Antibody Fv design against a DUF721 domain-containing protein

The site on this DUF721 domain-containing protein from Bacteroidota posed a problem of mixed chemistry. Its mostly helical surface set hydrophobic side chains among polar and charged ones, so a binder had to cover greasy patches while supplying hydrogen-bond partners close by. Every structure and effect reported here was computed, not measured.

Target: MRKSNEQSLGEVIQQFIKAYKIEDKITEVQINSAWGKVMGAQIQSFTEKIVFKDKVLTVYLRSAPLREELSMARTKIIEKLNEEVKKKAVKELVFK

Starting Fv: VH: QVQLQQPGAELVKPGTSMKLSCKASGYTSTDALMHWVKQRPGQGLEWIGMIVPESGNTKYNENFKSKATLTVDKSSSTAYMQFSSLTSEDSAVYYCVREDVLFPGFYSSGFYWGQGTTLTVSS VL: DIVLTQSPASLAVSLGQRATISCRASESVSVLGTDQLHWYQQKPGQPPKLLIFRASNLASGIPVRFSGSGSRTDFTLTINPVEADDVATYYCHQSFYFPATFGSGTKLEIK

Here is the predicted structure of the unmutated complex.
Amino acid sequence: MRKSNEQSLGEVIQQFIKAYKIEDKITEVQINSAWGKVMGAQIQSFTEKIVFKDKVLTVYLRSAPLREELSMARTKIIEKLNEEVKKKAVKELVFK
Amino acid sequence: QVQLQQPGAELVKPGTSMKLSCKASGYTSTDALMHWVKQRPGQGLEWIGMIVPESGNTKYNENFKSKATLTVDKSSSTAYMQFSSLTSEDSAVYYCVREDVLFPGFYSSGFYWGQGTTLTVSS
Amino acid sequence: DIVLTQSPASLAVSLGQRATISCRASESVSVLGTDQLHWYQQKPGQPPKLLIFRASNLASGIPVRFSGSGSRTDFTLTINPVEADDVATYYCHQSFYFPATFGSGTKLEIK
């Protein structure tokens, strides 16, 4: 109960950790959704999976020609993804 | 030229499940999507979902996610849509549609429609 | 979801004249400069028939009197000159992102 106007230091730290983890999870969900919207349904359909961790987006594609084509546009794709989620979420983009 | 063969008509009772087929012929490319589309009599077109035949990847319209399951049998070049628990709201013509894509960019380059299966769900 | 608004819902055109059908998307349907917007003709009892793909590309076997134009959100199908065989319902379709969507249709009649 917060009627004493004081929380333990442990309680405050746990509230911070929960807030950061919730924000990170929201960003991960937003990036998953943004991939299809930025790249279109066809590229999304040929995407095997995506992994977003520590500001690095890794995209798994079976097509080697598609991986090469998208690698040449890496900077522009990062810009469009961050614009879609309205924050600087993606720092690096890797195709595998 | 791609040809998609669908059964012409199916008559079923409410509450049953069934599987509609779509057999492709005259085509060998792996850069394609297979879509399913619903059209009620005298009404517009409604996208159900798609499957990538080569990988099995699927995407569904949220309105159909609990109603339809898409699969492919590569050995027979046949796509399937399985319904769960049919109601009269499911009575419609169902089309399979093959979308071809082209490198570079993987943009839509063609759409080939089956003749459609008229499904009637009636007690 | 991307809503495609077709106008008019129906039109009647004299033989030999021009018919113009509009499709407006609620969001851009362009990916990397390519518009994923397509046009179909549908006659009763038949599947839709592809006329135009990616806004302006004429599908195989379609007469040059059919043409498409526009970009991003505003698209037009033009039939010039209109012939008796063109009596049908016309749909626009976006394949840009999921769920794929269709316009509500435009019914063309000869007056």
């Amino acid at each position: 109960m917060r009627k004493s106007n004081e929380q333990s230091l442990g309680e405050v730290i746990q509230q911070f950790i929960k807030a950061y983890k919730i924000e990170d999870k929201i960003t991960e969900v937003q990036i998953n959704s943004a991939w299809g919207k930025v790249m279109g349904a066809q590229i999304q359909s040929f995407t095997e999976k995506i992994v977003f961790k520590d500001k690095v987006l890794t995209v798994y594609l079976r097509s080697a020609p598609l991986r090469e084509e998208l690698s040449m546009a890496r900077t522009k794709i990062i810009e469009k993804l961050n614009e879609e989620v309205k924050k600087k979420a993606v720092k690096e983009l890797v195709f595998k | 030229q791609v040809q998609l063969q669908q059964p012409g008509a199916e008559l079923v009772k409410p509450g049953t499940s069934m599987k509609l087929s779509c057999k492709a012929s005259g085509y060998t490319s792996t850069d394609a999507l297979m879509h399913w589309v619903k059209q009620r009599p005298g009404q517009g077109l409604e996208w159900i979902g798609m499957i990538v035949p080569e990988s099995g990847n699927t995407k569904y319209n949220e309105n159909f996610k609990s109603k339809a399951t898409l699969t492919v049998d590569k050995s027979s070049s046949t796509a399937y849509m399985q319904f769960s628990s049919l109601t009269s709201e499911d009575s419609a013509v169902y089309y399979c549609v093959r979308e071809d894509v082209l490198f570079p960019g993987f943009y839509s380059s063609g759409f080939y429609w089956g003749q459609g299966t008229t499904l009637t769900v009636s007690s | 979801d991307i809503v495609l608004t077709q106008s008019p819902a129906s039109l009647a055109v004299s033989l030999g004249q021009r018919a113009t059908i509009s499709c407006r998307a609620s969001e851009s349907v362009s990916v990397l400069g390519t518009d994923q917007l397509h046009w179909y003709q549908q006659k009763p009892g038949q599947p839709p028939k592809l006329l135009i793909f990616r806004a302006s590309n004429l599908a195989s076997g379609i007469p040059v009197r059919f043409s498409g134009s526009g970009s991003r959100t505003d698209f037009t199908l033009t039939i010039n000159p209109v012939e008796a065989d063109d009596v049908a319902t016309y749909y626009c379709h976006q394949s840009f992102y999921f769920p794929a969507t269709f316009g509500s249709g435009t019914k063309l009649e000869i007056k």

Residues were numbered sequentially along each chain, not by an antibody scheme.

Step 1. Heavy-chain L33I and V52A altered CDR-H1 and CDR-H2 residues that both rested on target Ser45 and Phe46. The predicted change in binding was a large decrease, and the starting design stayed the current lead. No reliable pose emerged. Reshaping one side chain and shortening the other may have uncovered Phe46, though their effects could not be separated.

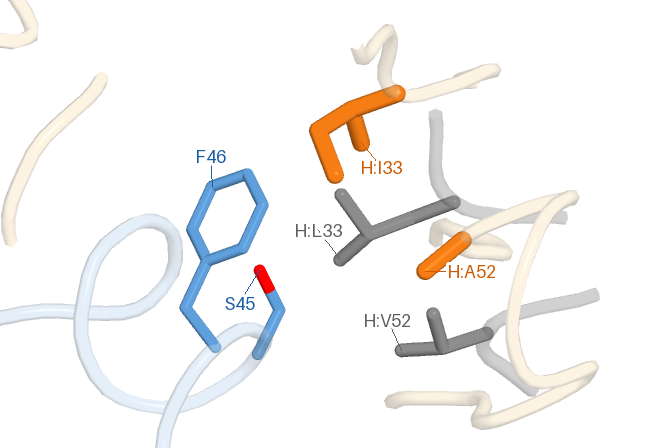
Heavy-chain L33I and V52A by target Ser45 and Phe46, with old side chains gray, new ones orange and target residues blue. Here and below, any dashes link polar atoms that lie close in one sampled model; the text counts only contacts that most of the models share.

Step 2. Light-chain F98E replaced a CDR-L3 ring lying against target Ala41 and Gln44. The edit pushed predicted binding sharply downward and was dropped. The complex could not be modelled with confidence, perhaps because a carboxylate is costly to bury against an alanine methyl group.

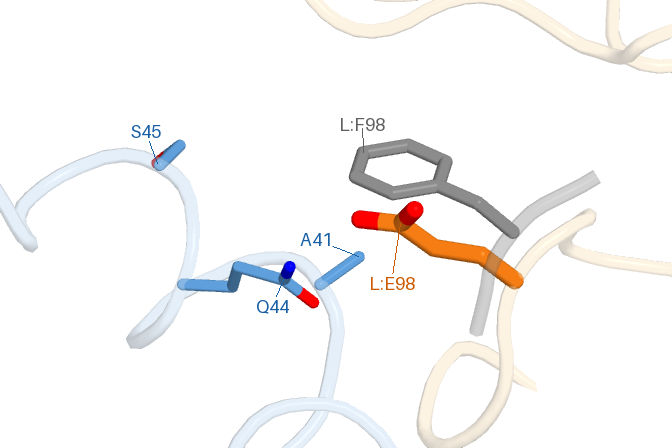
Light-chain F98E near target Ala41, Gln44 and Ser45.

Step 3. Light-chain Y97L changed a CDR-L3 tyrosine that only grazed target Gly36, Lys37 and Ala41. Carrying it, the binder improved in predicted binding and became the current lead. Leu97 settled against Lys37, probably because it fitted the lysine's hydrocarbon stem better than the ring had.

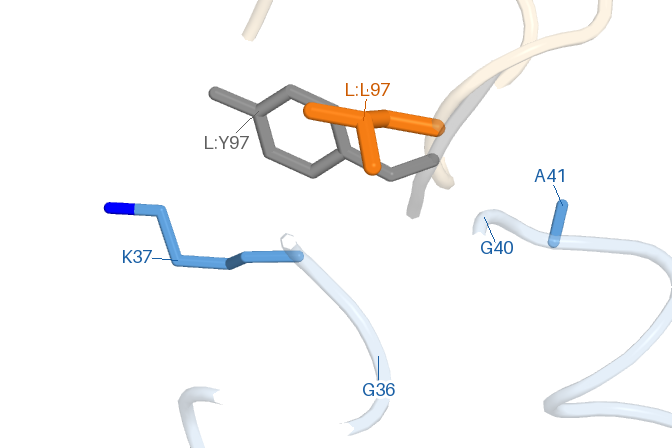
Light-chain Y97L near target Gly36, Lys37, Gly40 and Ala41.

Step 4. Light-chain L97Y and F98H changed the residues touching target Lys37 and Ala41, respectively. With these edits, the modelled hold loosened greatly, and neither was kept. Both contacts persisted, so they did not explain the loss. Undoing step 3 presumably cost something, and the more polar histidine may have added to it.

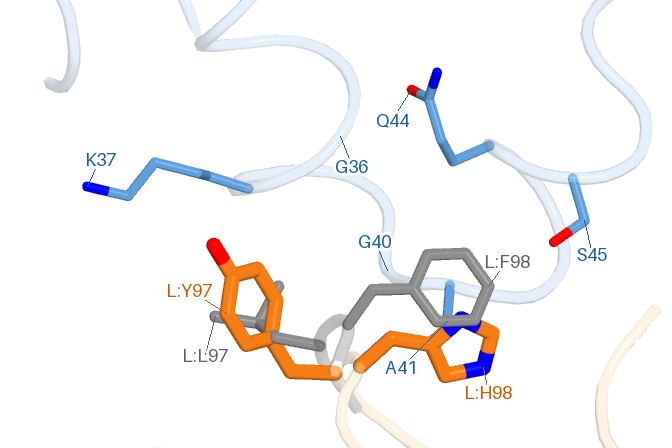
Light-chain L97Y and F98H near target Lys37, Ala41 and their neighbors.

Step 5. Heavy-chain Y107L replaced a CDR-H3 residue with no consistent target contact. The predicted change in binding was negligible, and the current lead stood. Leucine made no lasting contact either, suggesting that this side chain lay outside the working interface.

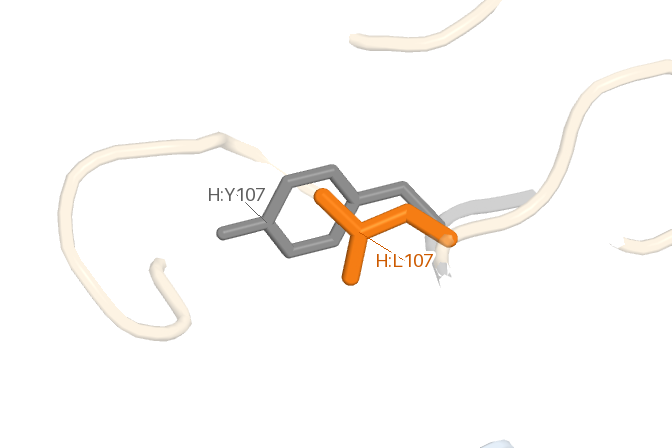
Heavy-chain Y107L, with no target residue close enough to draw.

Step 6. Light-chain F98Y added a hydroxyl to the ring resting on target Ala41. This pushed predicted binding downward, so Phe98 stayed. Tyrosine kept the Ala41 contact and hydrogen-bonded to target Ser45, but that bond may not have repaid the cost of stripping water from the hydroxyl.

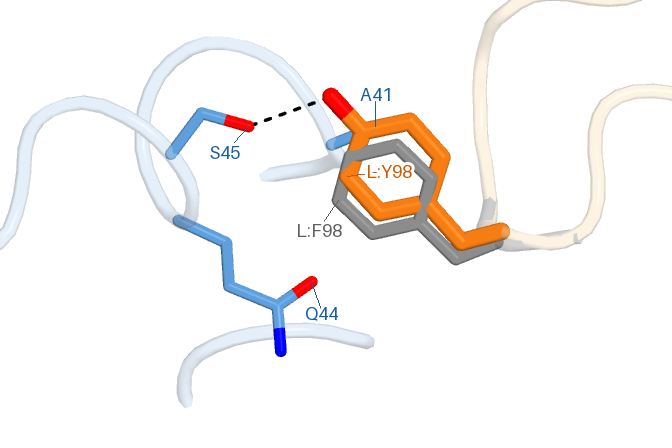
Light-chain F98Y near target Ala41, Gln44 and Ser45.

Step 7. Light-chain F98L put an aliphatic side chain in place of the same ring on target Ala41. Carrying it, the binder was predicted to match the current lead, which was retained. Leucine still covered Ala41, while heavy-chain Asp31 met target Phe46 and heavy-chain Val101 left target Gln42. Position 98 seemed to need nonpolar character more than aromaticity.

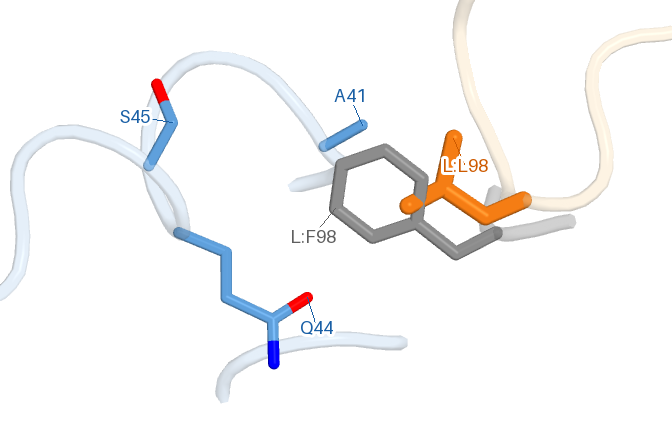
Light-chain F98L near target Ala41, Gln44 and Ser45.

Step 8. Heavy-chain F103G removed a CDR-H3 ring that leaned on target Leu66. The modelled hold was essentially unchanged, and the edit was not adopted. Glycine had no regular contact, and heavy-chain Phe106 lost its packing on target Ile43. Phe103 had apparently contributed little overall.

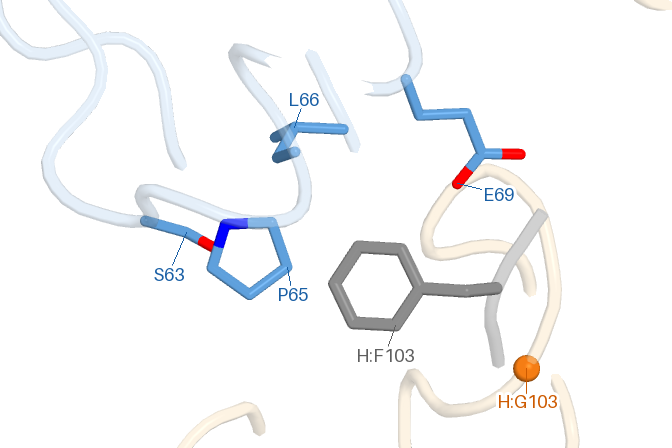
Heavy-chain F103G near target Ser63, Pro65, Leu66 and Glu69.

Step 9. Heavy-chain E99Q neutralized a CDR-H3 carboxylate hydrogen-bonded to target Gln42. The predicted change was a large decrease, and Glu99 stayed. Glutamine merely rested against Gln42. New hydrogen bonds from heavy-chain Asp31, Phe106 and Tyr107 to target Ser63, Glu69 and Met39, respectively, did not compensate. The Gln42 amide probably needed the stronger, charged acceptor.

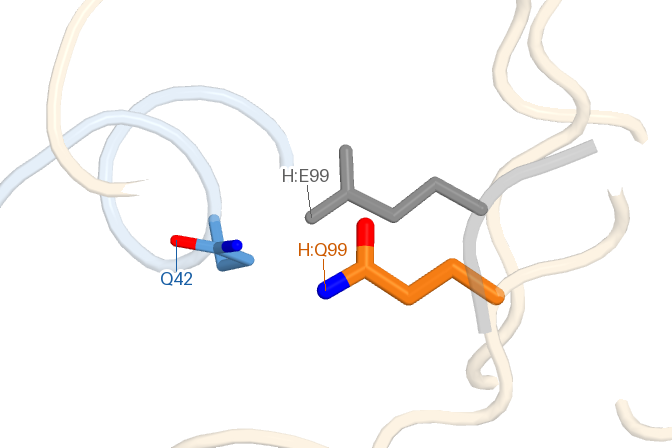
Heavy-chain E99Q beside target Gln42.

Step 10. Heavy-chain F103W enlarged the ring touching target Leu66. The edit pushed predicted binding upward, and the variant became the current lead. Trp103 spanned target Ile43, Phe46 and Leu66, and heavy-chain Asp31 also met Phe46. The broader indole likely covered a hydrophobic patch that phenylalanine had only edged, which would explain why glycine had cost so little.

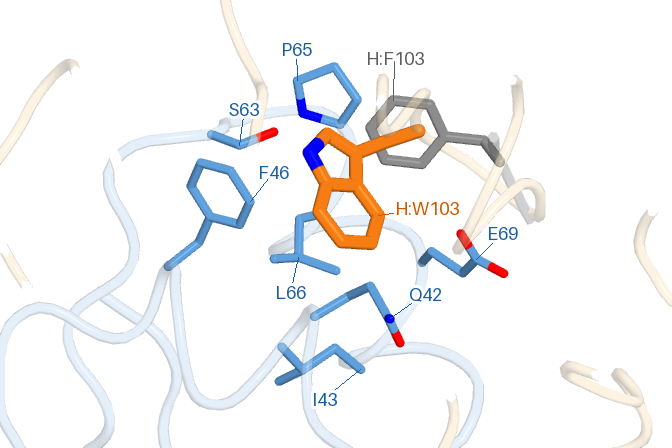
Heavy-chain F103W near target Ile43, Phe46, Leu66 and surrounding residues.

Step 11. Heavy-chain E99I and light-chain S95T changed two hydrogen-bond partners of target Gln42, the serine bonding through its backbone. Carrying both, the binder was severely impaired in predicted binding, and the pair was discarded. Each new residue only brushed Gln42. Heavy-chain Val52 also left target Phe46, although heavy-chain Trp103 gained a hydrogen bond to target Ser63. Losing the carboxylate might have sufficed, as in step 9, but neither edit was tested alone.

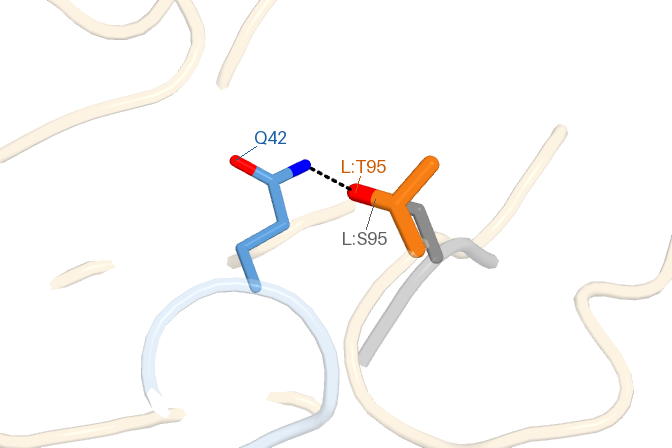
Light-chain S95T beside target Gln42.

Step 12. Heavy-chain L33R put a long, charged side chain where leucine had covered target Ser45 and Phe46. The modelled hold loosened, and Leu33 stayed. The binder took a different pose, with Arg33 forming a salt bridge to target Glu69. That ion pair apparently could not replace the original nonpolar fit.

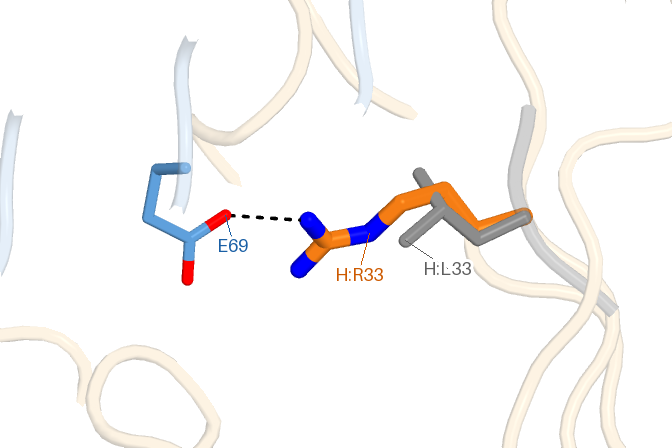
Heavy-chain L33R and target Glu69, with the old binder laid onto the new pose.

Step 13. Heavy-chain G105Q added a side chain to a CDR-H3 glycine whose backbone hydrogen-bonded to target Glu69. The predicted change was negligible, leaving the current lead in place. Gln105 made no consistent contact, while heavy-chain Ser108 gained a hydrogen bond to target Gln42. The Glu69 bond seemed dispensable, or its loss was offset.

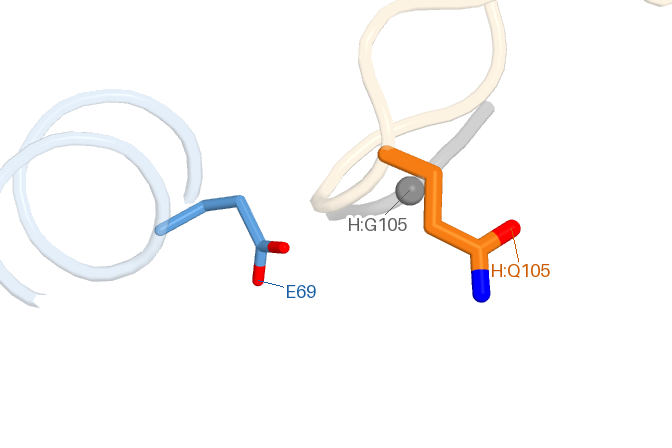
Heavy-chain G105Q near target Glu69.

Step 14. Heavy-chain G105M and light-chain V31E changed that glycine, bonded to target Glu69, and a CDR-L1 valine resting on target Met39. Together they pushed predicted binding steeply downward and were dropped. No trustworthy pose was found. Since position 105 had tolerated glutamine, a charge against Met39 was a plausible cause, but crowding by the new methionine could not be excluded.

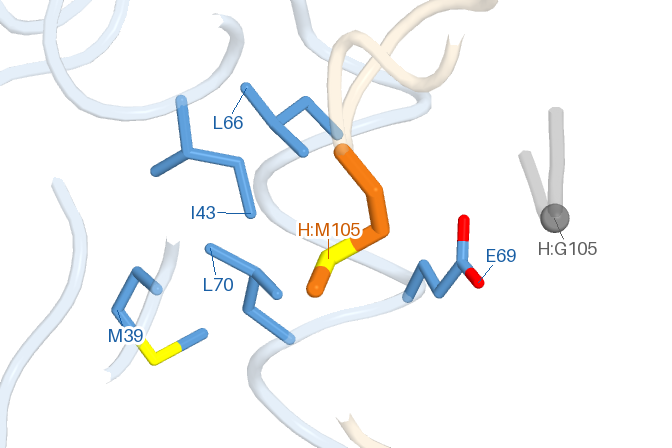
Heavy-chain G105M near target Met39, Ile43, Leu66, Glu69 and Leu70, with the variant laid onto the earlier design's pose.

Step 15. Heavy-chain E54D and N57K changed two CDR-H2 residues: in the current lead, Glu54 lay against target Arg62 and Asn57 skimmed target Ser45. Carrying both, the binder improved in predicted binding and took over as the current lead. Asp54 formed a salt bridge with Arg62, and Lys57 packed on Ser45 while hydrogen-bonding to the backbone of target Gln44 and Thr47. Heavy-chain Trp103 lost its Phe46 contact. The shorter acid may have aligned better, and lysine could reach carbonyls at a helix end, but neither edit could be credited alone.

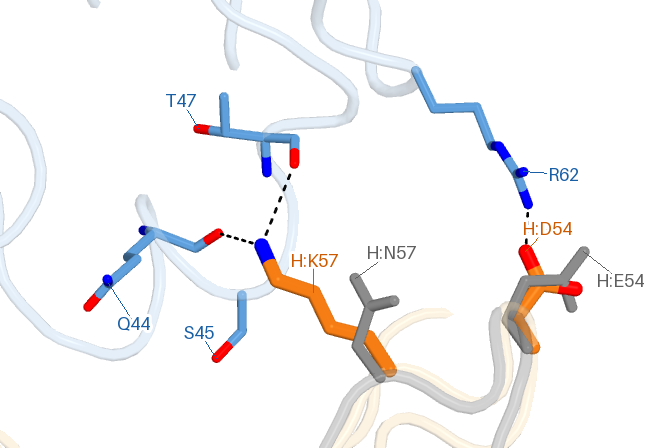
Heavy-chain E54D and N57K near target Gln44, Ser45, Thr47 and Arg62.

Step 16. Heavy-chain P104R replaced a CDR-H3 proline in marginal contact with target Glu69. The modelled hold stayed about the same, and the edit was not kept. Arginine likewise only grazed Glu69, forming no salt bridge. Heavy-chain Asp31 and Trp103 gained hydrogen bonds to target Ser63 and Trp103 regained Phe46, while light-chain Gln36 lost its bond to target Gln42. These shifts may have cancelled out.

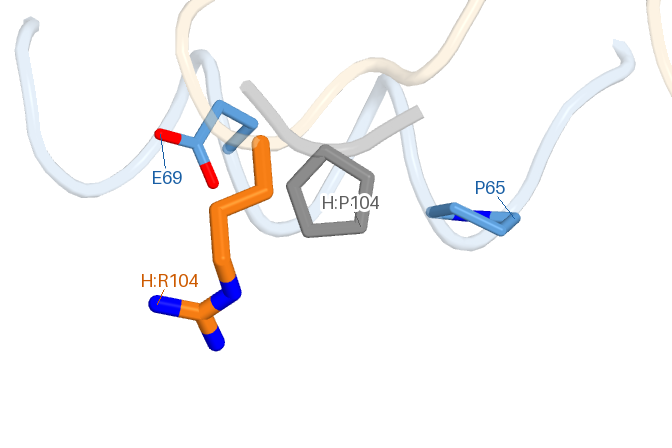
Heavy-chain P104R near target Pro65 and Glu69.

The best design came from step 15 and carried light-chain Y97L with heavy-chain E54D, N57K and F103W. Its interface was modelled confidently, and its predicted binding was far better than the starting design's.

Final Fv: VH: QVQLQQPGAELVKPGTSMKLSCKASGYTSTDALMHWVKQRPGQGLEWIGMIVPDSGKTKYNENFKSKATLTVDKSSSTAYMQFSSLTSEDSAVYYCVREDVLWPGFYSSGFYWGQGTTLTVSS VL: DIVLTQSPASLAVSLGQRATISCRASESVSVLGTDQLHWYQQKPGQPPKLLIFRASNLASGIPVRFSGSGSRTDFTLTINPVEADDVATYYCHQSFLFPATFGSGTKLEIK

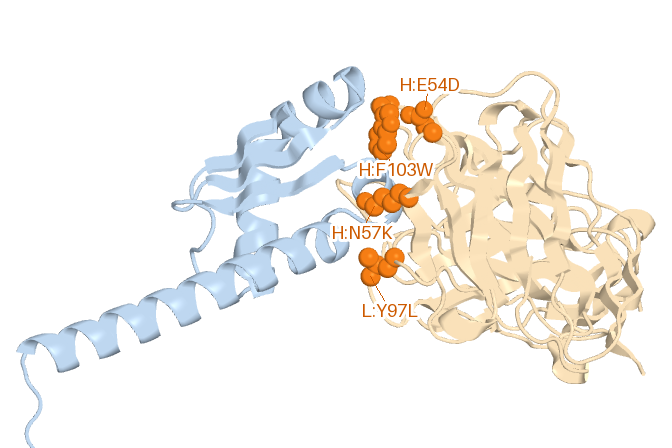
The final complex, with the target pale blue, the binder pale orange and side chains differing from the start as orange spheres.

The predictions favored a binder that surrounded target Gln42 with hydrogen-bond partners: a carboxylate at heavy-chain 99, supported by light-chain Gln36 and the light-chain Ser95 backbone. Around that center they favored nonpolar cover, with heavy-chain Leu33 and Val52 on target Phe46, heavy-chain Trp103 on target Pro65 and Leu66, light-chain Val31 on target Met39, light-chain Leu97 on target Lys37, and phenylalanine or leucine at light-chain 98 on target Ala41. Heavy-chain Asp54 and Lys57, taken together, suited target Arg62 and the nearby backbone.

The changes to avoid were removing the heavy-chain 99 carboxylate and putting polar or charged groups at light-chain 98 or heavy-chain 33, even when they made a new hydrogen bond or salt bridge. Single edits at heavy-chain 104, 105 and 107 made little predicted difference.